User: A DnaJ-like protein from Nonomuraea offers a site of helices and loops where charged side chains lie among aromatic and aliphatic ones. How can an antibody Fv cover the greasy parts without stranding the charges?

Target: MQRPATPVLDLYGVLGVERAASQDDIKKAYRRLARQLHPDINPSKEAEERFKKVTEAYAVLSDPSQRQLYDVTGRPPKPGRS

Starting Fv: VH: QVQLQESGPGLVKPSETLSLTCTVSGGSISSSYNLWGWIRQPPGKGLEWIGSIDYSGTTLYNPSLKSRVTISVDTSKNQFSLKMNSMTAADTAVYYCAREPVTYTVNDSAILFLGFHYWGQGTLVTVSS VL: QSALTQPPSVSGAPGQRVAISCTGSSANIGAGNDVHWYQQLPRTAPKLLIYGNDMRRSGVPDRFSGSQSGTSASLVITGLQPEDEADYFCQSWDNSLGAAVFGTGTKVTVL

Here is the predicted structure of the unmutated complex.
Amino acid sequence: MQRPATPVLDLYGVLGVERAASQDDIKKAYRRLARQLHPDINPSKEAEERFKKVTEAYAVLSDPSQRQLYDVTGRPPKPGRS
Amino acid sequence: QVQLQESGPGLVKPSETLSLTCTVSGGSISSSYNLWGWIRQPPGKGLEWIGSIDYSGTTLYNPSLKSRVTISVDTSKNQFSLKMNSMTAADTAVYYCAREPVTYTVNDSAILFLGFHYWGQGTLVTVSS
Amino acid sequence: QSALTQPPSVSGAPGQRVAISCTGSSANIGAGNDVHWYQQLPRTAPKLLIYGNDMRRSGVPDRFSGSQSGTSASLVITGLQPEDEADYFCQSWDNSLGAAVFGTGTKVTVL
Repeated sequence: MQRPATPVLDLYGVLGVERAASQDDIKKAYRRLARQLHPDINPSKEAEERFKKVTEAYAVLSDPSQRQLYDVTGRPPKPGRS
Repeated sequence: QVQLQESGPGLVKPSETLSLTCTVSGGSISSSYNLWGWIRQPPGKGLEWIGSIDYSGTTLYNPSLKSRVTISVDTSKNQFSLKMNSMTAADTAVYYCAREPVTYTVNDSAILFLGFHYWGQGTLVTVSS
Repeated sequence: QSALTQPPSVSGAPGQRVAISCTGSSANIGAGNDVHWYQQLPRTAPKLLIYGNDMRRSGVPDRFSGSQSGTSASLVITGLQPEDEADYFCQSWDNSLGAAVFGTGTKVTVL
């Protein structure tokens, strides 16, 4: 059995929610992490890097159409879409 | 540490324009993760949010004051400013500038406001003839 | 009328517990907008104590705690100290007004 050629980023794991999480649960998780990791609140480089990933995960999972695409393909949509 | 300092006249005549500046030190007006706000407090009374601005010049105003308030930012001087027209005695208050961490969603429909973490010391503005 | 209502005053002896309510509506706290709490000592600027309903700002003693339920929030001070005598304000965003709104303020008196 071969591994996938490219590991799939687990956006649900980034937010600390289950794959079945509701949109409300996703929003609550993002708000919790933002309160802890925001650059003006937690200025460490470690927090900055983690907050960037949290923000990217939220951008995908908080949009129902982008979430659906992620669930099917296992890959986040391309940033900066037009 | 980030510090904010209000400056401007302490006395304004009725019907004239208040002009205040907030100078920021120990940090910069440089990112979409902050709003820079003006809040006032009449002596012995509560706090009233006037409005906020981000580094790019995008503003939010208290609708009750919006018709006579302009907030601006000058990132090269690391300053933001308040102008309030048509001052009356009811506008006598301590005026504070403050910094509020925020985040945005991709949907842009919700701003997460994280509270005003940094405040200036305040400047009393008295409206009197 | 104020969008966030607080009792005008509460009091307690040193070491006691006091609680300050912040009553809002479905347009602010009930819409899921965070509640922040500020302490204002006489003749000073407000100081943020609690943000995001229950997050203590760095340096704030753990005897200060916040909570939110429904359309209301609460700030609790345990082990009340003389230096806690101050005015306290809650604050949130009101979706209907399109504005940041502060509570009416509560004076805490230490007996």

Expert: Each substitution has to be weighed for shape and polarity against the incumbent, the best design so far. All structures and effects on binding here are computed predictions, not measurements. H: and L: mark the binder's heavy and light chains, target residues have no prefix, and numbering is sequential along each chain.

User: H:H117 in CDR-H3 rests against I41. Would H to S at position 117 be a predicted gain or loss for binding?

Expert: A large loss. The model cannot place this candidate reliably, so its contacts are unknown. Serine is probably too short to cover I41.

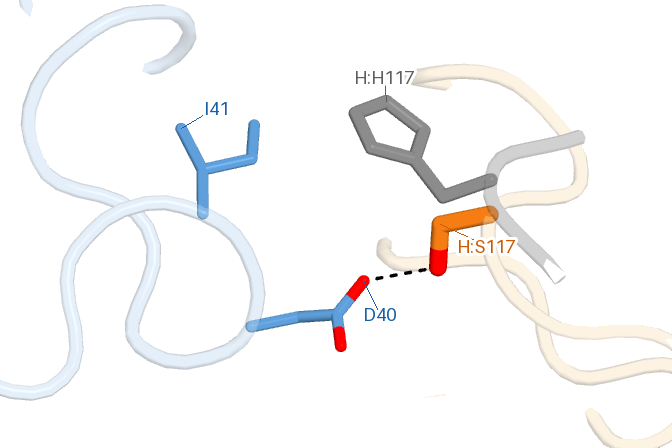
H to S at position H:117 near D40 and I41, with the old side chain gray, the new one orange and target residues blue. Each close-up shows one of several predicted models, with close polar atoms joined by dashes; the description keeps to bonds found in a majority of the models.

User: H:P101 lies against H38 and D40. In the model, does P to L at position 101 tighten or loosen the complex?

Expert: It loosens it, leaving no dependable pose. Proline restricts the backbone and may hold CDR-H3 in shape against the target's loop.

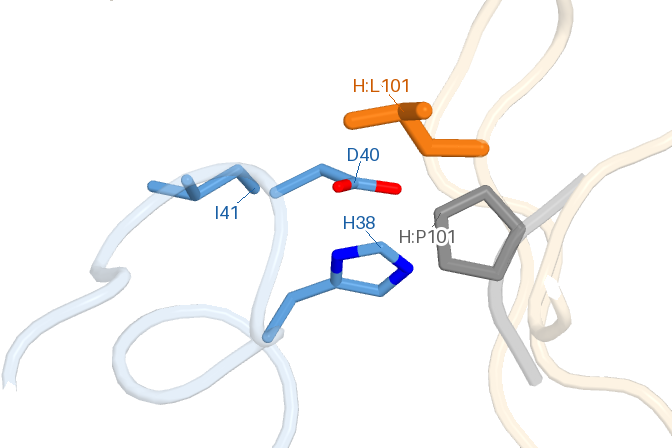
P to L at position H:101, with H38, D40 and I41.

User: Framework residue L:Y51 hydrogen-bonds to the R35 backbone and touches R35 and I41. Is predicted binding lower or higher after Y to R at position 51?

Expert: Much lower, and the docking is uncertain. Arginine likely spoils the tyrosine's fit while bringing positive charge near R35.

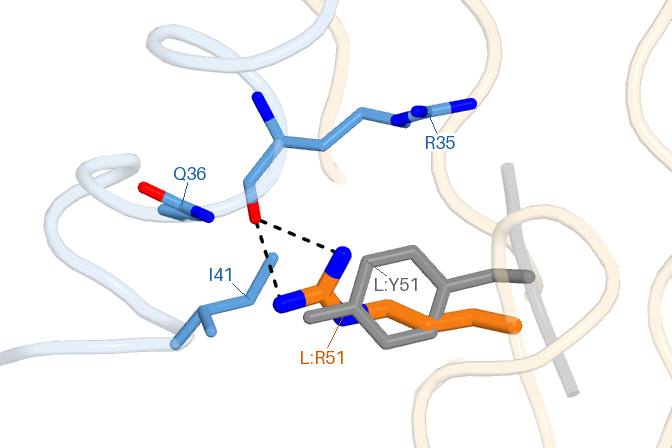
Y to R at position L:51, with R35, Q36 and I41.

User: H:V106 in CDR-H3 contacts A59. Were the binder to carry V to W at position 106, how would it fare against the incumbent?

Expert: Likely worse, with no trustworthy placement. A large ring may be hard to accommodate against this helix.

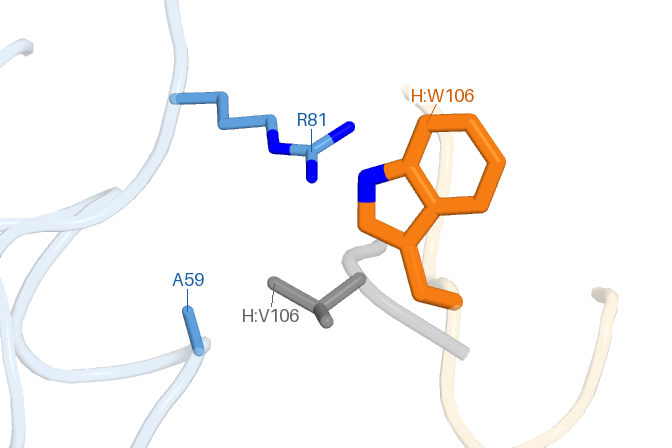
V to W at position H:106, with A59 and R81.

User: H:N34 in CDR-H1 hydrogen-bonds to D40. Is N to H at position 34 an expected gain or loss?

Expert: A loss, and the pose is unresolved. Histidine can donate a hydrogen bond too, but its ring may not reproduce the amide's geometry.

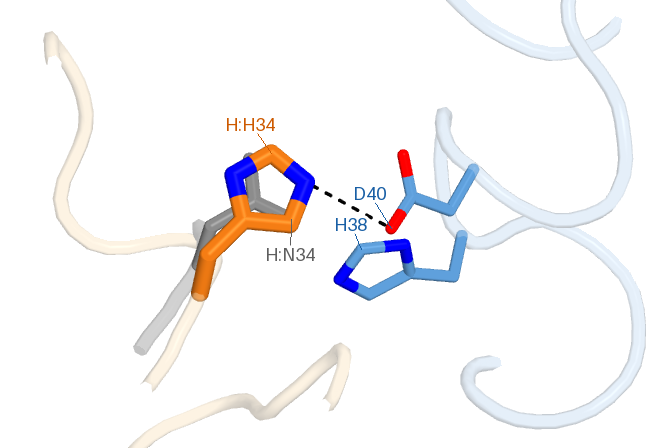
N to H at position H:34, with H38 and D40.

User: L:D34 in CDR-L1 forms salt bridges with R31 and R35. Does D to V at position 34 tighten or loosen the modelled complex?

Expert: It loosens it greatly, and no convincing arrangement emerges. Valine presumably leaves those arginines without their countercharge.

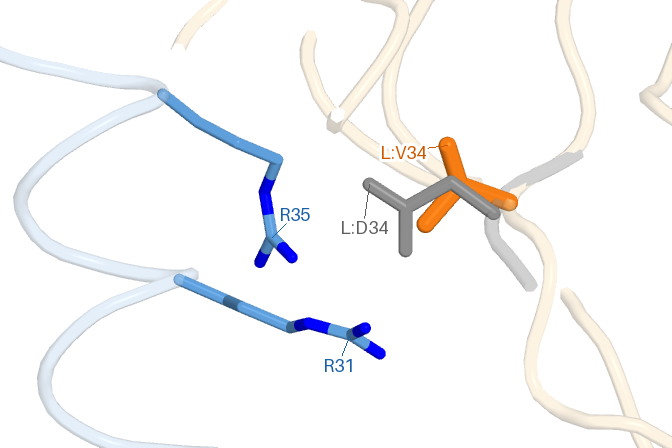
D to V at position L:34, with R31 and R35.

User: For that same arginine-paired L:D34, is computed binding lower or higher after D to S at position 34?

Expert: Far lower, again without a reliable pose. Serine is polar but neutral, so the two substitutions together suggest that the negative charge matters.

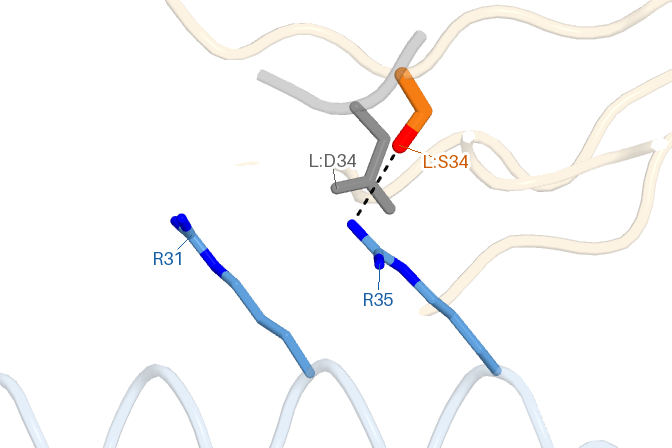
D to S at position L:34, with R31 and R35.

User: H:L112 in CDR-H3 leans on R31. How would a candidate with L to P at position 112 be expected to fare?

Expert: Much worse than the incumbent, with its position on the target in doubt. Proline offers less reach and removes a backbone NH, possibly distorting the loop.

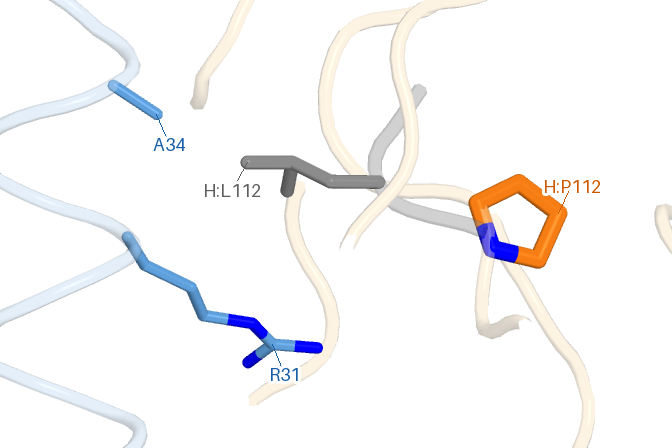
L to P at position H:112, with R31 and A34.

User: H:L114 nestles among R35, H38 and I41. Would L to R at position 114 be a predicted gain or loss?

Expert: A large loss. No firm pose supports an explanation, but burying a positive charge beside R35 and I41 should be costly.

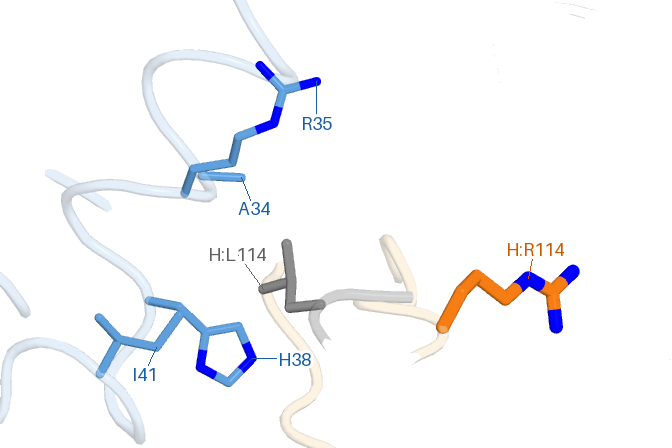
L to R at position H:114, laid onto the earlier design's pose, with A34, R35, H38 and I41.

User: Back to L:Y51, which meets R35 and I41. In the model, does Y to W at position 51 tighten or loosen the complex?

Expert: It loosens it sharply, with no settled docking. Aromaticity alone seems insufficient: like arginine, tryptophan lacks tyrosine's shape and the hydroxyl that probably reaches the R35 backbone.

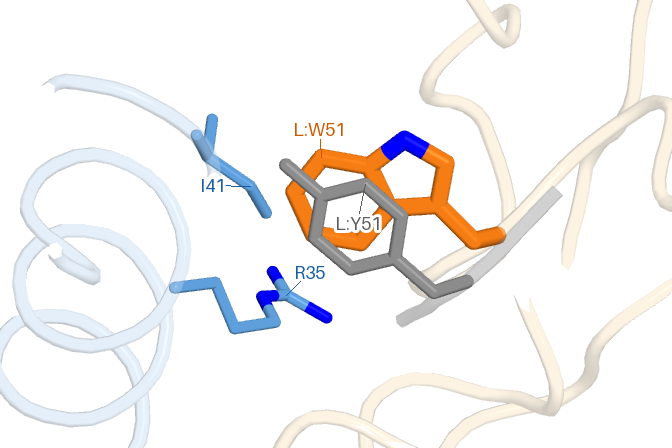
Y to W at position L:51, with R35 and I41.

User: L:M55 in CDR-L2 lies along R35. Is predicted binding lower or higher after M to W at position 55?

Expert: Much lower, and the model finds no clear placement. Flexible methionine may adapt to R35 where a rigid indole cannot.

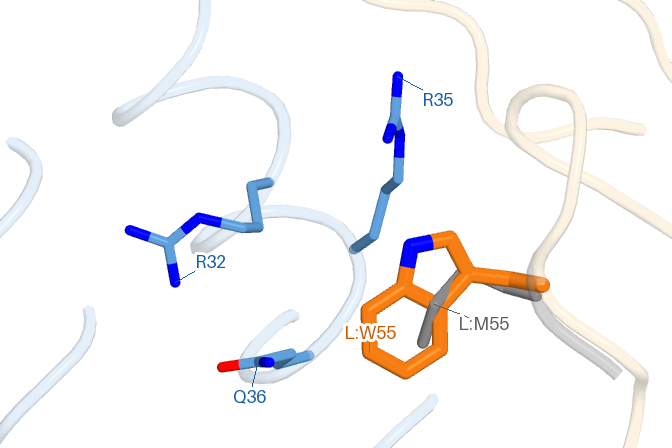
M to W at position L:55, with R32, R35 and Q36.

User: H:T103 in CDR-H3 hydrogen-bonds to Y30 and touches F51. With T to V at position 103, how would the binder compare with the incumbent?

Expert: Likely better, so this candidate becomes the incumbent. Valine gives up the hydrogen bond and sits against both Y30 and F51. It swaps a hydroxyl for a methyl within nearly the same shape, which probably suits these aromatic surroundings and avoids stripping water from a polar group.

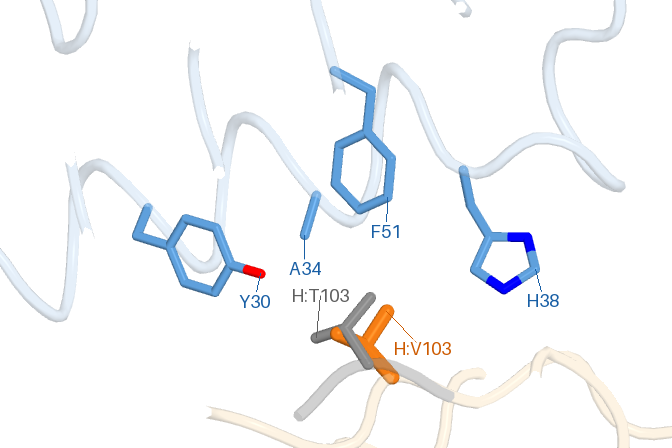
T to V at position H:103, with Y30, A34, H38 and F51.

User: In this incumbent, H:D108 in CDR-H3 forms a salt bridge with K27. Is D to I at position 108 a computed gain or loss?

Expert: A loss. Isoleucine makes no consistent contact with the target, so the charge pair apparently goes uncompensated.

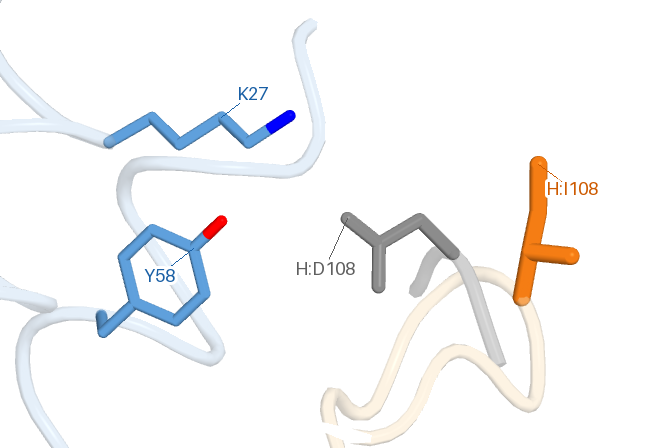
D to I at position H:108, with K27 and Y58.

User: H:T105, in the same loop, now touches Y30. Does T to I at position 105 tighten or loosen the modelled complex?

Expert: It tightens it, and the new incumbent carries both H:V103 and H:I105. Isoleucine settles against Y58. It keeps threonine's branching while adding nonpolar surface, which likely covers the ring well.

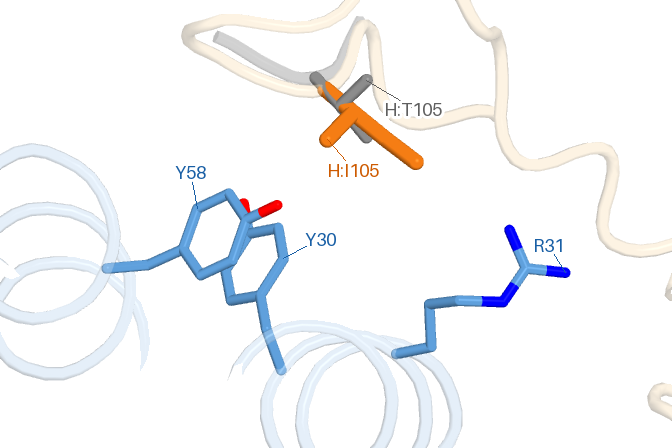
T to I at position H:105, with Y30, R31 and Y58.

User: H:N107 hydrogen-bonds to S62 and the A59 backbone. Is expected binding lower or higher after N to D at position 107?

Expert: Far lower. Aspartate only grazes S62 and D63. It cannot donate a hydrogen bond as the amide does, and D63 may repel it.

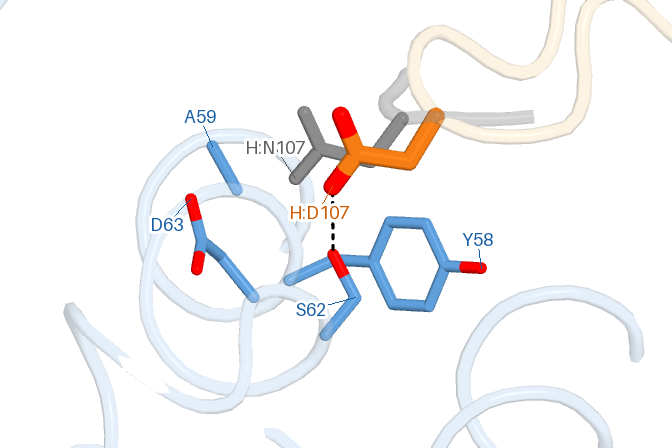
N to D at position H:107, with Y58, A59, S62 and D63.

User: H:Y33 in CDR-H1 touches H38, P39 and F51, and makes a backbone hydrogen bond to H38. How would Y to F at position 33 fare?

Expert: Likely on par with the incumbent, which stays. Phenylalanine preserves all those contacts, suggesting that the hydroxyl adds little.

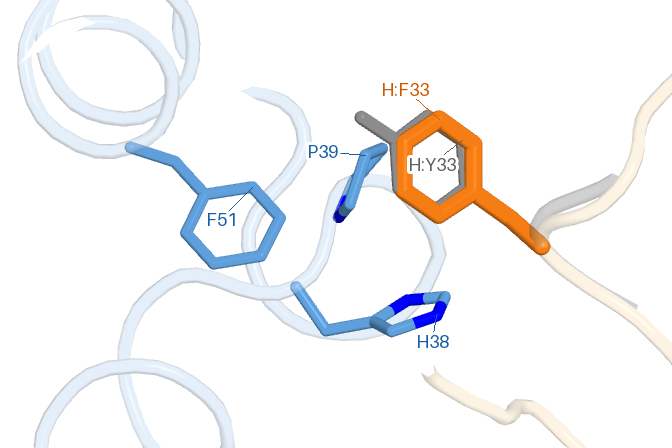
Y to F at position H:33, with H38, P39 and F51.

User: H:L112 still rests on R31. Would L to F at position 112 be a predicted gain or loss?

Expert: Neither, so leucine stays. Phenylalanine reaches R31, A34 and R35, but the salt bridge from L:D34 to R31 disappears. The changes may cancel.

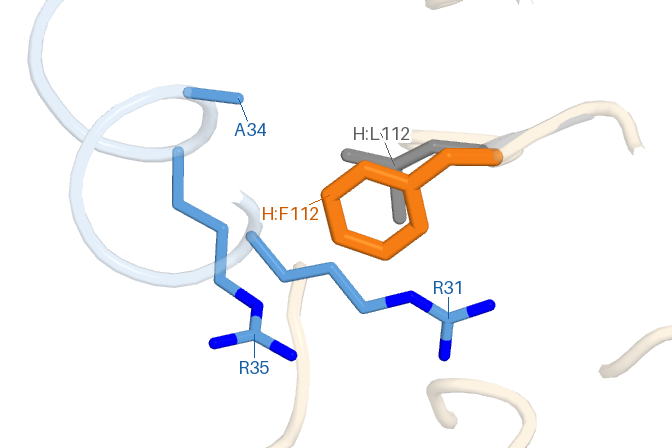
L to F at position H:112, with R31, A34 and R35.

User: H:V106 now contacts Y58 and A59. In the model, does V to Y at position 106 tighten or loosen the complex?

Expert: It loosens it. Tyrosine keeps those neighbours and L:M55 gains contact with Q36, but H:N107 loses its hydrogen bond to the A59 backbone. As with tryptophan, bulk may displace the loop.

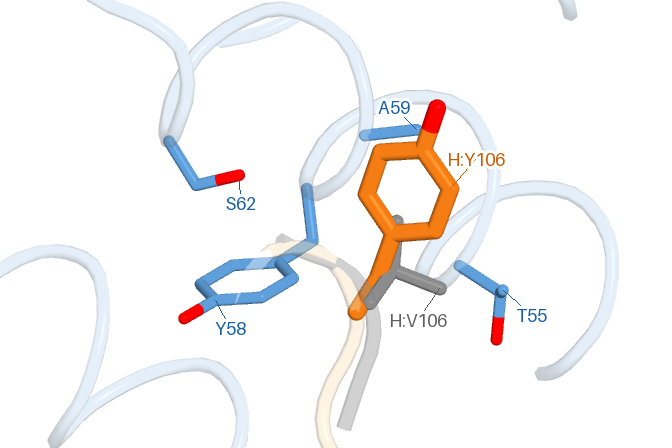
V to Y at position H:106, with T55, Y58, A59 and S62.

User: Which design comes out best overall?

Expert: The one with T to V at position H:103 and T to I at position H:105. It is predicted to bind far better than the start, with moderate confidence in its interface.

Final Fv: VH: QVQLQESGPGLVKPSETLSLTCTVSGGSISSSYNLWGWIRQPPGKGLEWIGSIDYSGTTLYNPSLKSRVTISVDTSKNQFSLKMNSMTAADTAVYYCAREPVVYIVNDSAILFLGFHYWGQGTLVTVSS VL: QSALTQPPSVSGAPGQRVAISCTGSSANIGAGNDVHWYQQLPRTAPKLLIYGNDMRRSGVPDRFSGSQSGTSASLVITGLQPEDEADYFCQSWDNSLGAAVFGTGTKVTVL

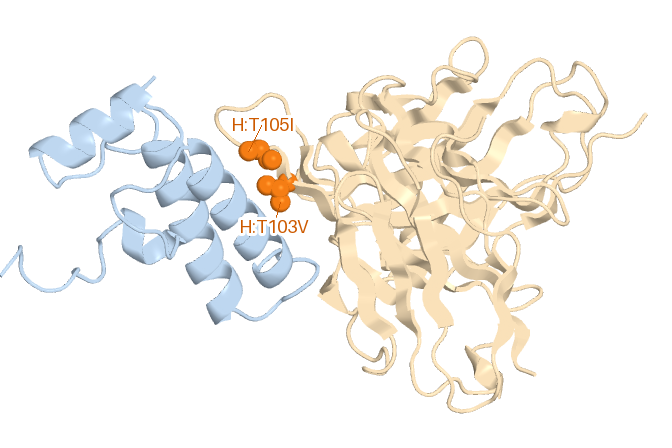
The whole final complex, with the target pale blue, the binder pale orange and the side chains that differ from the start as orange spheres.

User: What does this target want from a binder?

Expert: The predictions favor compact, branched, nonpolar side chains against Y30, F51, Y58 and A59: H:V103, H:I105 and H:V106. They also favor matched polar partners: L:D34 for R31 and R35, H:D108 for K27, H:N34 for D40, and the H:N107 amide for A59 and S62. H:R99 pairs with D40 and the H:V102 and L:G32 backbones bond to H38 and R31, though these positions are untested.

Along the stretch from R35 to I41, the model prefers keeping H:P101, H:L114, H:H117, L:Y51 and L:M55. It accepts tyrosine or phenylalanine at H:33, and leucine or phenylalanine at H:112.

It disfavors removing the acidic partners, putting arginine near R35 or aspartate near D63, shortening H:117, introducing proline at H:112, and adding bulky rings at H:106 or tryptophan at L:51 or L:55. Many of those candidates lack a reliable pose, so the reasons behind these cautions remain inferences.